A binder for this site on the YopX family protein from Prevotella sp. E13-27 has to satisfy several kinds of chemistry at once. An exposed strand offers backbone hydrogen bonds, the neighboring loops mix aliphatic and polar side chains, and arginines present a positive charge at the end of a greasy stem. The problem is to cover the nonpolar surface without leaving the polar groups short of partners.

Target sequence: MRKYKFRGQDVNGWHYGDLQHRKTVLLHRVGITIDNRGTTVFYTCNPDSIGIGTGIMDINARKASDTINEIFEGDILRMPDREFFHSEIIGLVVYFNGSFVIASDPDNIETCSKWNLYDAVHGEKAYVIGNIMENPELLRGYKQEQSKT

The starting design was a helical minibinder of 73 residues: SELEREVLREIREGSAWPEQVASYLRKQGLSVRQVLADPELLKTLAENVYISPEEARIIAREMIRQGIKAAPQ

A model of the two together, with the target as the first chain:
């Protein structure tokens, strides 16, 4: 069975490991468990930050590195649109109708433009430019709905 | 209480709550005692570590009992 990796963010940044839901009599919470030398540690995370690893690697990454990272749900990718607009297309990685897609407007997921993530990465040279938790401004429509009050 | 027993069990069983609380307080320049003395600071702590204020109070009191500090004084 394929093991999935999850990530979640807390005050100290990103944690990568297994997803766990826990509750007390007061609250349901979600977080990441990491096995550290035979001791399991649980990090309660911002529930909005939780994302599953897609199994698709960021092979076109635009940073100095021999390290290739996995693309996660919640990552924001840039995709050059060579067939239609000749301009960059930016979208959010979401799971939709049984597959991971790059969604241009996740607040209108049923109707927005969407591209299969694997095809975008391998056929259109898509690459990660940020994520929704740290870089919400990269998504034009999402930034308007996530603006601070 | 049942909640206190649940929270203390979670800490014993590997929850990073004390570390997460300490990190938040360090970044804010606050001591554990300051947060326990001010309900609004406690509420804000709870929001930033994604727990309830009641859970945050229990965690903070346990940190004092165990001598766990947010930052050097």
């Amino acid at each position: 069975m394929r093991k999935y990796k999850f990530r979640g963010q807390d005050v100290n940044g990103w944690h990568y490991g297994d997803l766990q839901h826990r509750k007390t009599v007061l609250l349901h919470r979600v977080g990441i468990t990491i096995d550290n030398r035979g001791t399991t540690v649980f990090y309660t995370c911002n529930p909005d930050s939780i994302g599953i690893g897609t199994g698709i690697m960021d092979i076109n990454a635009r940073k100095a590195s021999d390290t290739i990272n996995e693309i996660f749900e919640g990552d924001i990718l840039r995709m050059p649109d060579r067939e239609f607009f000749h301009s960059e297309i930016i979208g959010l990685v979401v799971y939709f109708n049984g597959s991971f897609v790059i969604a241009s407007d996740p607040d209108n997921i049923e109707t927005c433009s969407k591209w299969n993530l694997y095809d975008a990465v391998h056929g259109e040279k898509a690459y990660v430019i940020g994520n929704i938790m740290e870089n919400p401004e990269l998504l034009r429509g999402y930034k308007q709905e996530q603006s601070k009050t | 209480s049942e909640l206190e027993r649940e929270v203390l069990r979670e800490i014993r069983e590997g929850s990073a709550w004390p570390e997460q609380v300490a990190s938040y307080l360090r970044k804010q320049g606050l001591s554990v005692r300051q947060v326990l003395a001010d309900p609004e600071l406690l509420k804000t702590l709870a929001e930033n570590v994604y727990i309830s204020p009641e859970e945050a109070r229990i965690i903070a009191r346990e940190m004092i009992r165990q001598g766990i500090k947010a930052a050097p004084q």

All structures and all shifts in binding described here were computed, and none was checked by experiment.

In the starting model, binder helix 1 lay against target Thr24, Val25 and Leu26. Binder Gly14 and Ala16 paired with the backbone of target Phe42, and helix 2 continued toward target Asp10, Val11 and Asn12. Farther along, binder Tyr50 met target Cys45 and Asn46, and binder Glu55 reached target Arg29.

## Ile51 to Val

Binder Ile51, in the loop before helix 5, only grazed target Leu27. Shortening it to Val was predicted to strengthen binding, and this variant became the working design. Val51 made marginal contact with target Leu27 and Arg29, while binder Glu10 lost its salt bridge to target Arg22. These contacts offered no clear explanation for the gain.

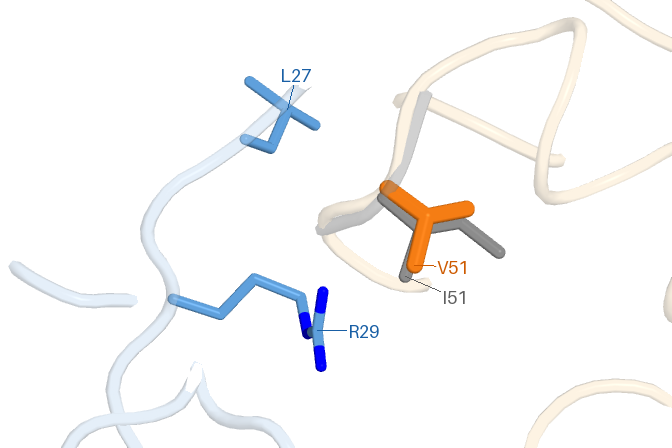
Binder Ile51 to Val, with the old side chain in gray, the new one in orange, and target Leu27 and Arg29 in blue. The close-ups each come from a single predicted structure, whose polar contacts are dashed; the text counts only contacts that most of the models share.

## Arg33 to Ala

Arg33, on binder helix 3, had no lasting contact with the target. Cutting it back to Ala was predicted to be neutral, and the edit was not kept. Ala33 found no partner either, so the position probably lay too far from the interface to matter.

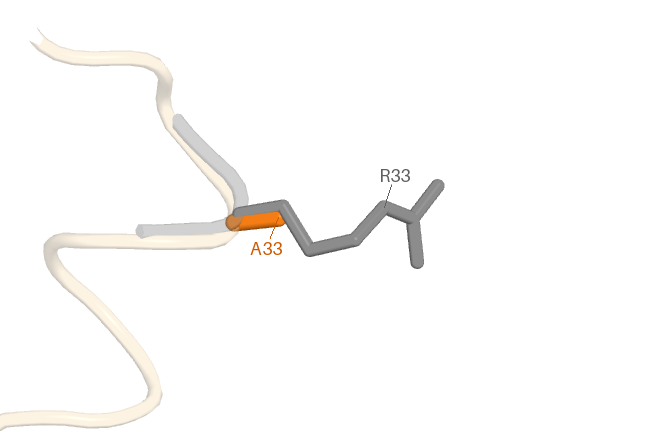
Binder Arg33 to Ala, with no target residue near enough to be drawn.

## Glu19 to Val

On binder helix 2, Val replaced Glu19, which had brushed target Asn12 and Tyr43. The variant was inferior by the score and was set aside. Val19 held no persistent target contact. Those light polar interactions may have been useful, or a beta-branched residue may have suited the helix less well.

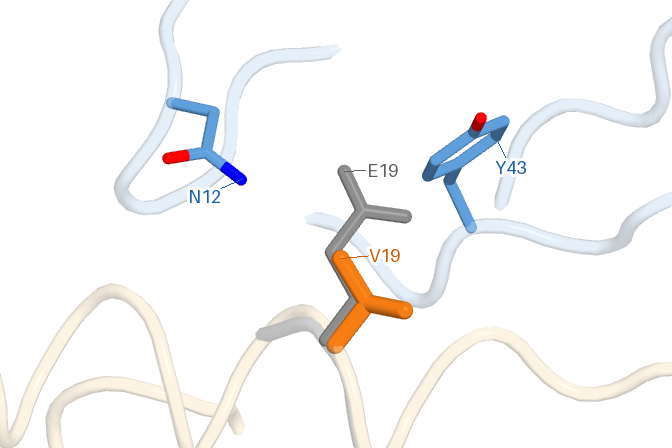
Binder Glu19 to Val, beside target Asn12 and Tyr43.

## Trp17 to Leu

Trp17, near the start of binder helix 2, leaned on target Arg29 and hydrogen bonded to target Thr44. Leu in its place was predicted to improve binding and joined Val51 in the working design.

Leu17 gave up the hydrogen bond but nestled against Thr44. Binder Glu10 now lay against Arg29, and binder Glu2 and Gln20 gained contact with target Leu26 and Tyr43, respectively. In exchange, binder Leu3 left target Thr24 and Val25, and binder Glu6 lost its hydrogen bond to the Val25 backbone. Removing the bulky indole probably let the surrounding residues settle into a better overall fit.

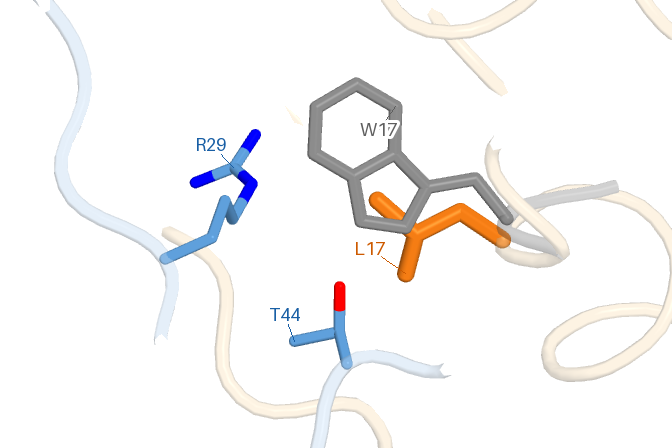
Binder Trp17 to Leu, with target Arg29 and Thr44.

## Glu55 to Lys

In the working design, Glu55 of binder helix 5 rested on target Leu27 and formed a salt bridge with target Arg29. Reversing its charge with Lys was predicted to be strongly deleterious, so Glu stayed. The variant could not be placed reliably on the target, leaving no new contacts to interpret. Repulsion between Lys55 and Arg29 was the likeliest cause.

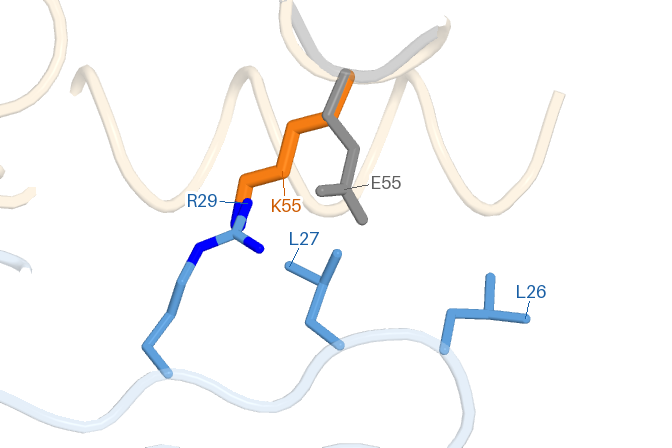
Binder Glu55 to Lys, superimposed on the earlier design's pose, with target Leu26, Leu27 and Arg29.

## Val51 to Ile

Binder Val51, by now seated against target Arg29, was returned to Ile. The score was essentially unchanged, and Val was retained. Ile51 lay against the same arginine. The earlier preference for Val may therefore have depended on its surroundings, since with Leu17 in the binder either aliphatic residue served.

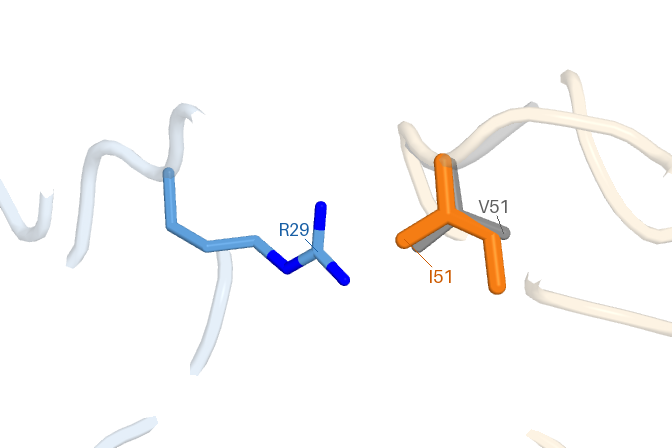
Binder Val51 to Ile, next to target Arg29.

## Lys27 to Phe

Lys27, on binder helix 2, donated hydrogen bonds to target Asn12 and the backbone of target Val11. Phe here was predicted neither to strengthen nor to weaken binding appreciably, and it was not adopted. The ring covered Val11, while binder Leu3 lost touch with target Leu26. Nonpolar contact apparently made up for what was lost.

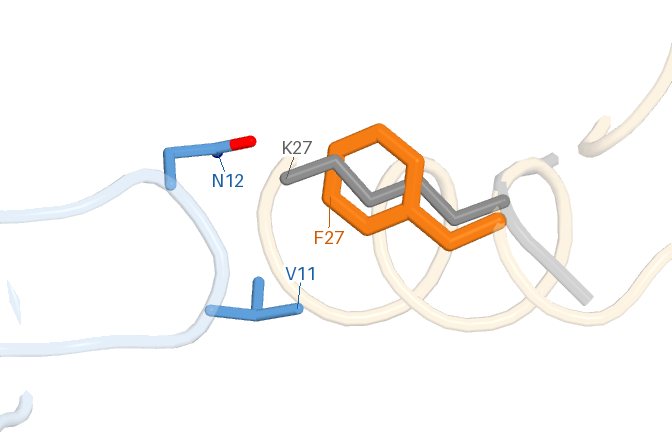
Binder Lys27 to Phe, with target Val11 and Asn12.

## Glu2 to Lys

Glu2, at the start of binder helix 1, lay against target Leu26 and was changed to Lys. The prediction was neutral, leaving the working design as it was. Lys2 only skimmed Leu26. With an uncharged partner at the rim of the site, neither the sign of the charge nor the closeness of the contact seemed important.

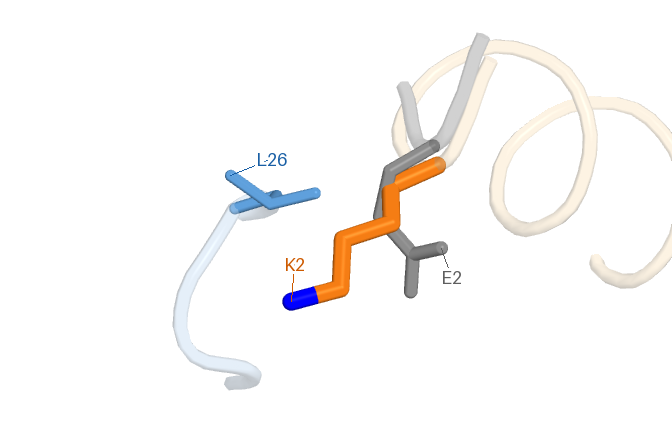
Binder Glu2 to Lys, near target Leu26.

## Tyr50 to Phe

The binder loop residue Tyr50 sat on target Cys45 and Asn46. Removing its hydroxyl to give Phe had little predicted effect, and Tyr remained. Phe50 kept both partners and also reached target Pro47, which suggested that the hydroxyl was dispensable.

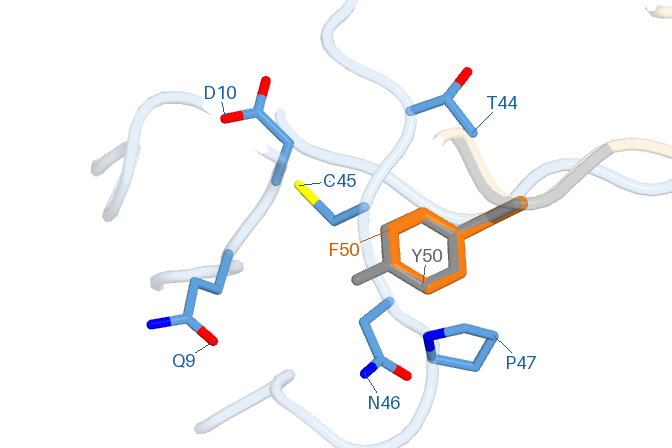
Binder Tyr50 to Phe, among target residues including Cys45, Asn46 and Pro47.

## Asn48 to Met

Asn48, on binder helix 4, was just within reach of target Val11. The Met variant was level with the working design by the score and was not carried forward. Met48 made fuller contact with Val11, but the small surface buried may only have repaid the cost of ordering a flexible side chain.

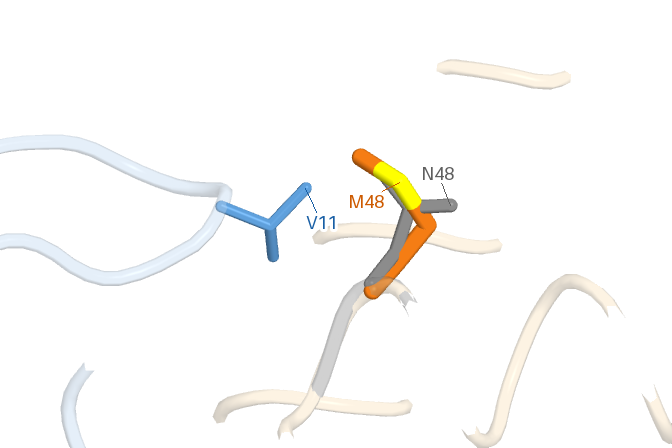
Binder Asn48 to Met, beside target Val11.

## Glu55 to Gln

Binder Glu55, still touching target Leu27 and ion-paired with target Arg29, was exchanged for its amide, Gln. This edit was predicted to be neutral and was not retained. Gln55 stayed against Leu27 and accepted a hydrogen bond from Arg29. A negative charge thus appeared optional, and the penalty for Lys more likely came from placing a cation, unable to accept that bond, beside the arginine.

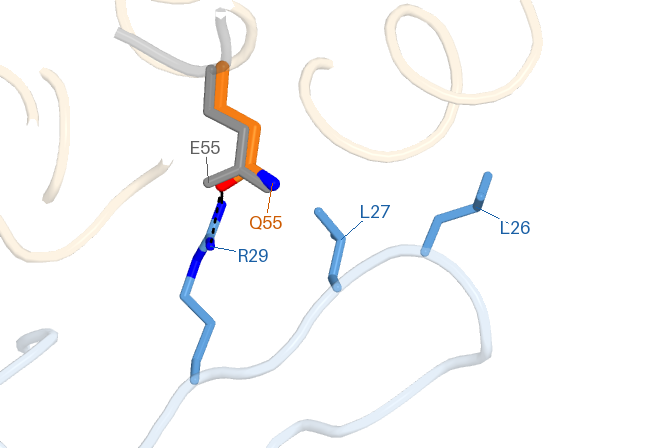
Binder Glu55 to Gln, with target Leu26, Leu27 and Arg29.

## Ser15 to Trp

Ser15, in the binder loop between Gly14 and Ala16, made only glancing contact with target Phe42. Trp at this position was predicted to impair binding severely and was discarded.

The indole lay against target Arg29 and Phe42 and hydrogen bonded to target Thr44. However, binder Glu10 lost its packing against Arg29, binder Leu17 left Thr44, and binder Glu2 left target Leu26. The ring probably displaced interactions worth more than its own. Binder Trp17 had also engaged Arg29 and Thr44, suggesting that this patch accommodated an indole poorly from either position.

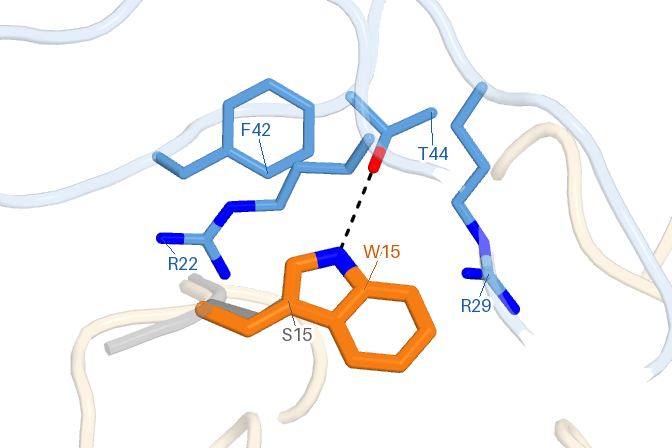
Binder Ser15 to Trp, with target Arg22, Arg29, Phe42 and Thr44.

## Glu10 to Asp

Glu10, on binder helix 1, ran alongside target Arg29 and formed a salt bridge with it. Shortening it to Asp left predicted binding about the same, so Glu stayed. Asp10 formed salt bridges with both target Arg22 and Arg29, and the backbone of binder Asp10 and Glu13 hydrogen bonded to Arg22. The added polar interactions may have been offset by desolvation and by reduced packing against Arg29.

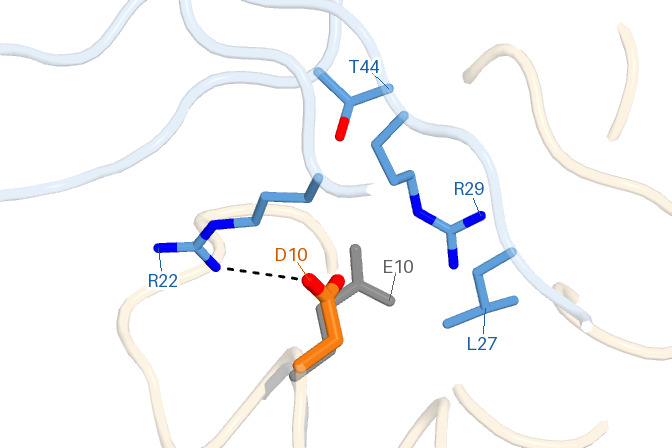
Binder Glu10 to Asp, with target Arg22, Leu27, Arg29 and Thr44.

## Val51 to Thr

Binder Val51, lying against target Arg29, was changed to Thr, which swaps a methyl for a hydroxyl. The variant was far inferior by the score and was dropped. No trustworthy bound arrangement emerged. Because Thr is close to Val in shape and the larger Ile was tolerated, polarity was the probable cause, perhaps through a hydroxyl buried without a partner.

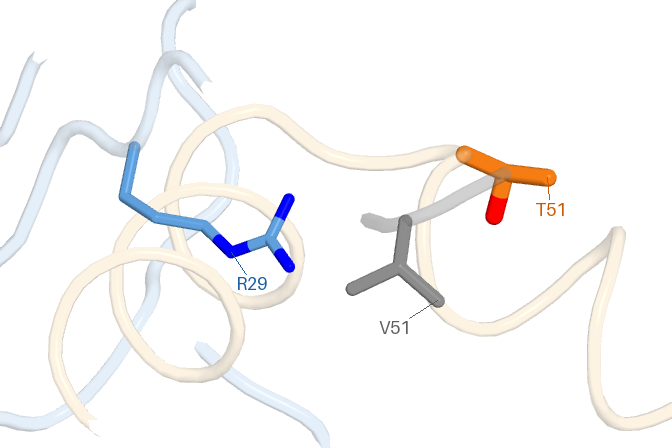
Binder Val51 to Thr, overlaid on the earlier design's pose, with target Arg29.

## Ala16 to Tyr

Ala16, at the start of binder helix 2, paired with the backbone of target Phe42 and touched target Tyr43. Enlarging it to Tyr was predicted to weaken binding, and Ala was kept. Tyr16 preserved the backbone hydrogen bond and contacted target Val41 and Tyr43, but binder Gln20 lost its hold on Tyr43. The ring may have crowded a neighbor that was already well placed.

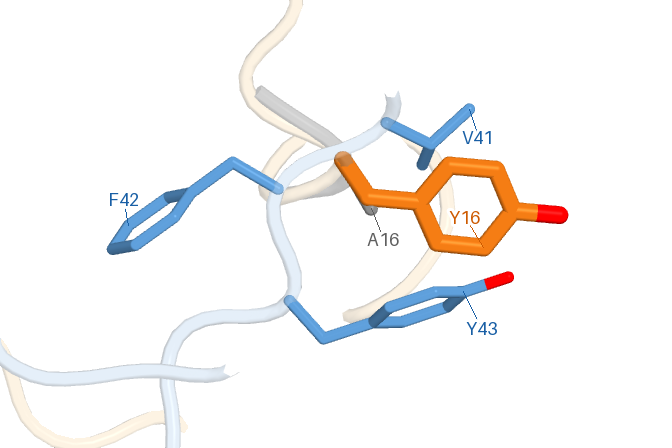
Binder Ala16 to Tyr, with target Val41, Phe42 and Tyr43.

## Tyr50 to Asn

Binder Tyr50, resting on target Cys45 and Asn46, was replaced by the smaller, polar Asn. The edit was predicted to be deleterious and was not taken up. Asn50 touched the same residues, so the identity of its partners did not explain the loss. Given that Phe was tolerated, the broad surface of an aromatic ring was probably what counted.

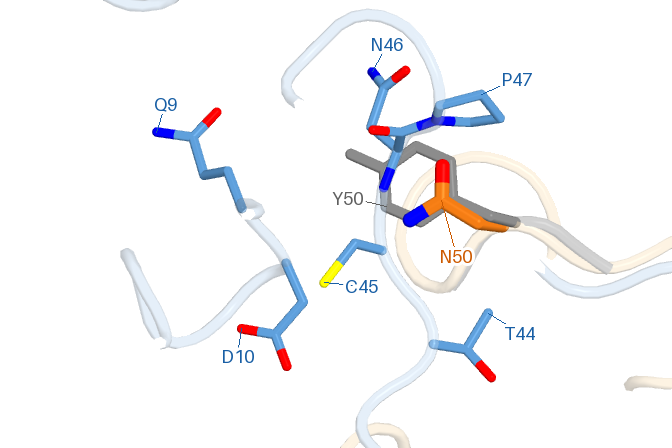
Binder Tyr50 to Asn, among target residues including Cys45, Asn46 and Pro47.

## Ala22 to Ser

Ala22, on binder helix 2, made no sustained target contact. Ser was predicted to be neutral there, and the working design was unchanged. Ser22 likewise stayed clear of the target. Binder Gln20 again lost its packing against target Tyr43, so that loss alone was unlikely to account for the penalty with binder Tyr16.

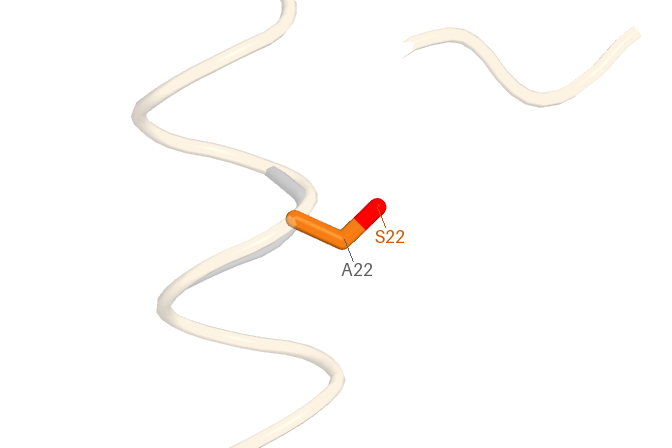
Binder Ala22 to Ser, with no target residue close enough to appear.

## The final design and what the site favors

The best design carried Ile51 to Val and Trp17 to Leu. It was far superior to the starting design by the score, and its interface was modelled with confidence.

Final sequence: SELEREVLREIREGSALPEQVASYLRKQGLSVRQVLADPELLKTLAENVYVSPEEARIIAREMIRQGIKAAPQ

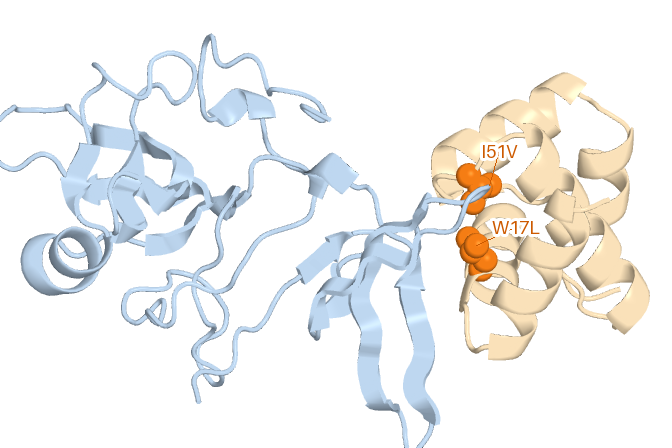
The whole final complex, with the target in pale blue, the binder in pale orange, and the side chains that differ from the start as orange spheres.

The predictions favored a binder that pairs the backbone of its Gly14 and Ala16 with target Phe42 and keeps the nearby side chains modest: small residues at 15 and 16, and Leu at 17 against target Thr44. Along binder helix 2, Gln20, Ser23 and Tyr24 engaged the target loop from Asp10 to Asn12, although they were never varied, and Glu was preferred to Val at 19.

Around target Arg29, the models favored an aliphatic residue, Val or Ile, at binder position 51 and a hydrogen bond acceptor, Glu or Gln, at 55, with either acid serving at 10. Binder position 50 did best with an aromatic ring over target Cys45 and Asn46. Binder positions 2, 22, 27, 33 and 48 each tolerated the one substitution tried.

The edits most to avoid, by these predictions, were a positive charge at binder position 55, a polar group at 51 and a bulky ring at 15, followed by a ring at 16, loss of the ring at 50 and Val at 19. Extra contacts alone were a poor guide to predicted binding, which seemed to depend more on side chains that matched the local chemistry and left their neighbors room.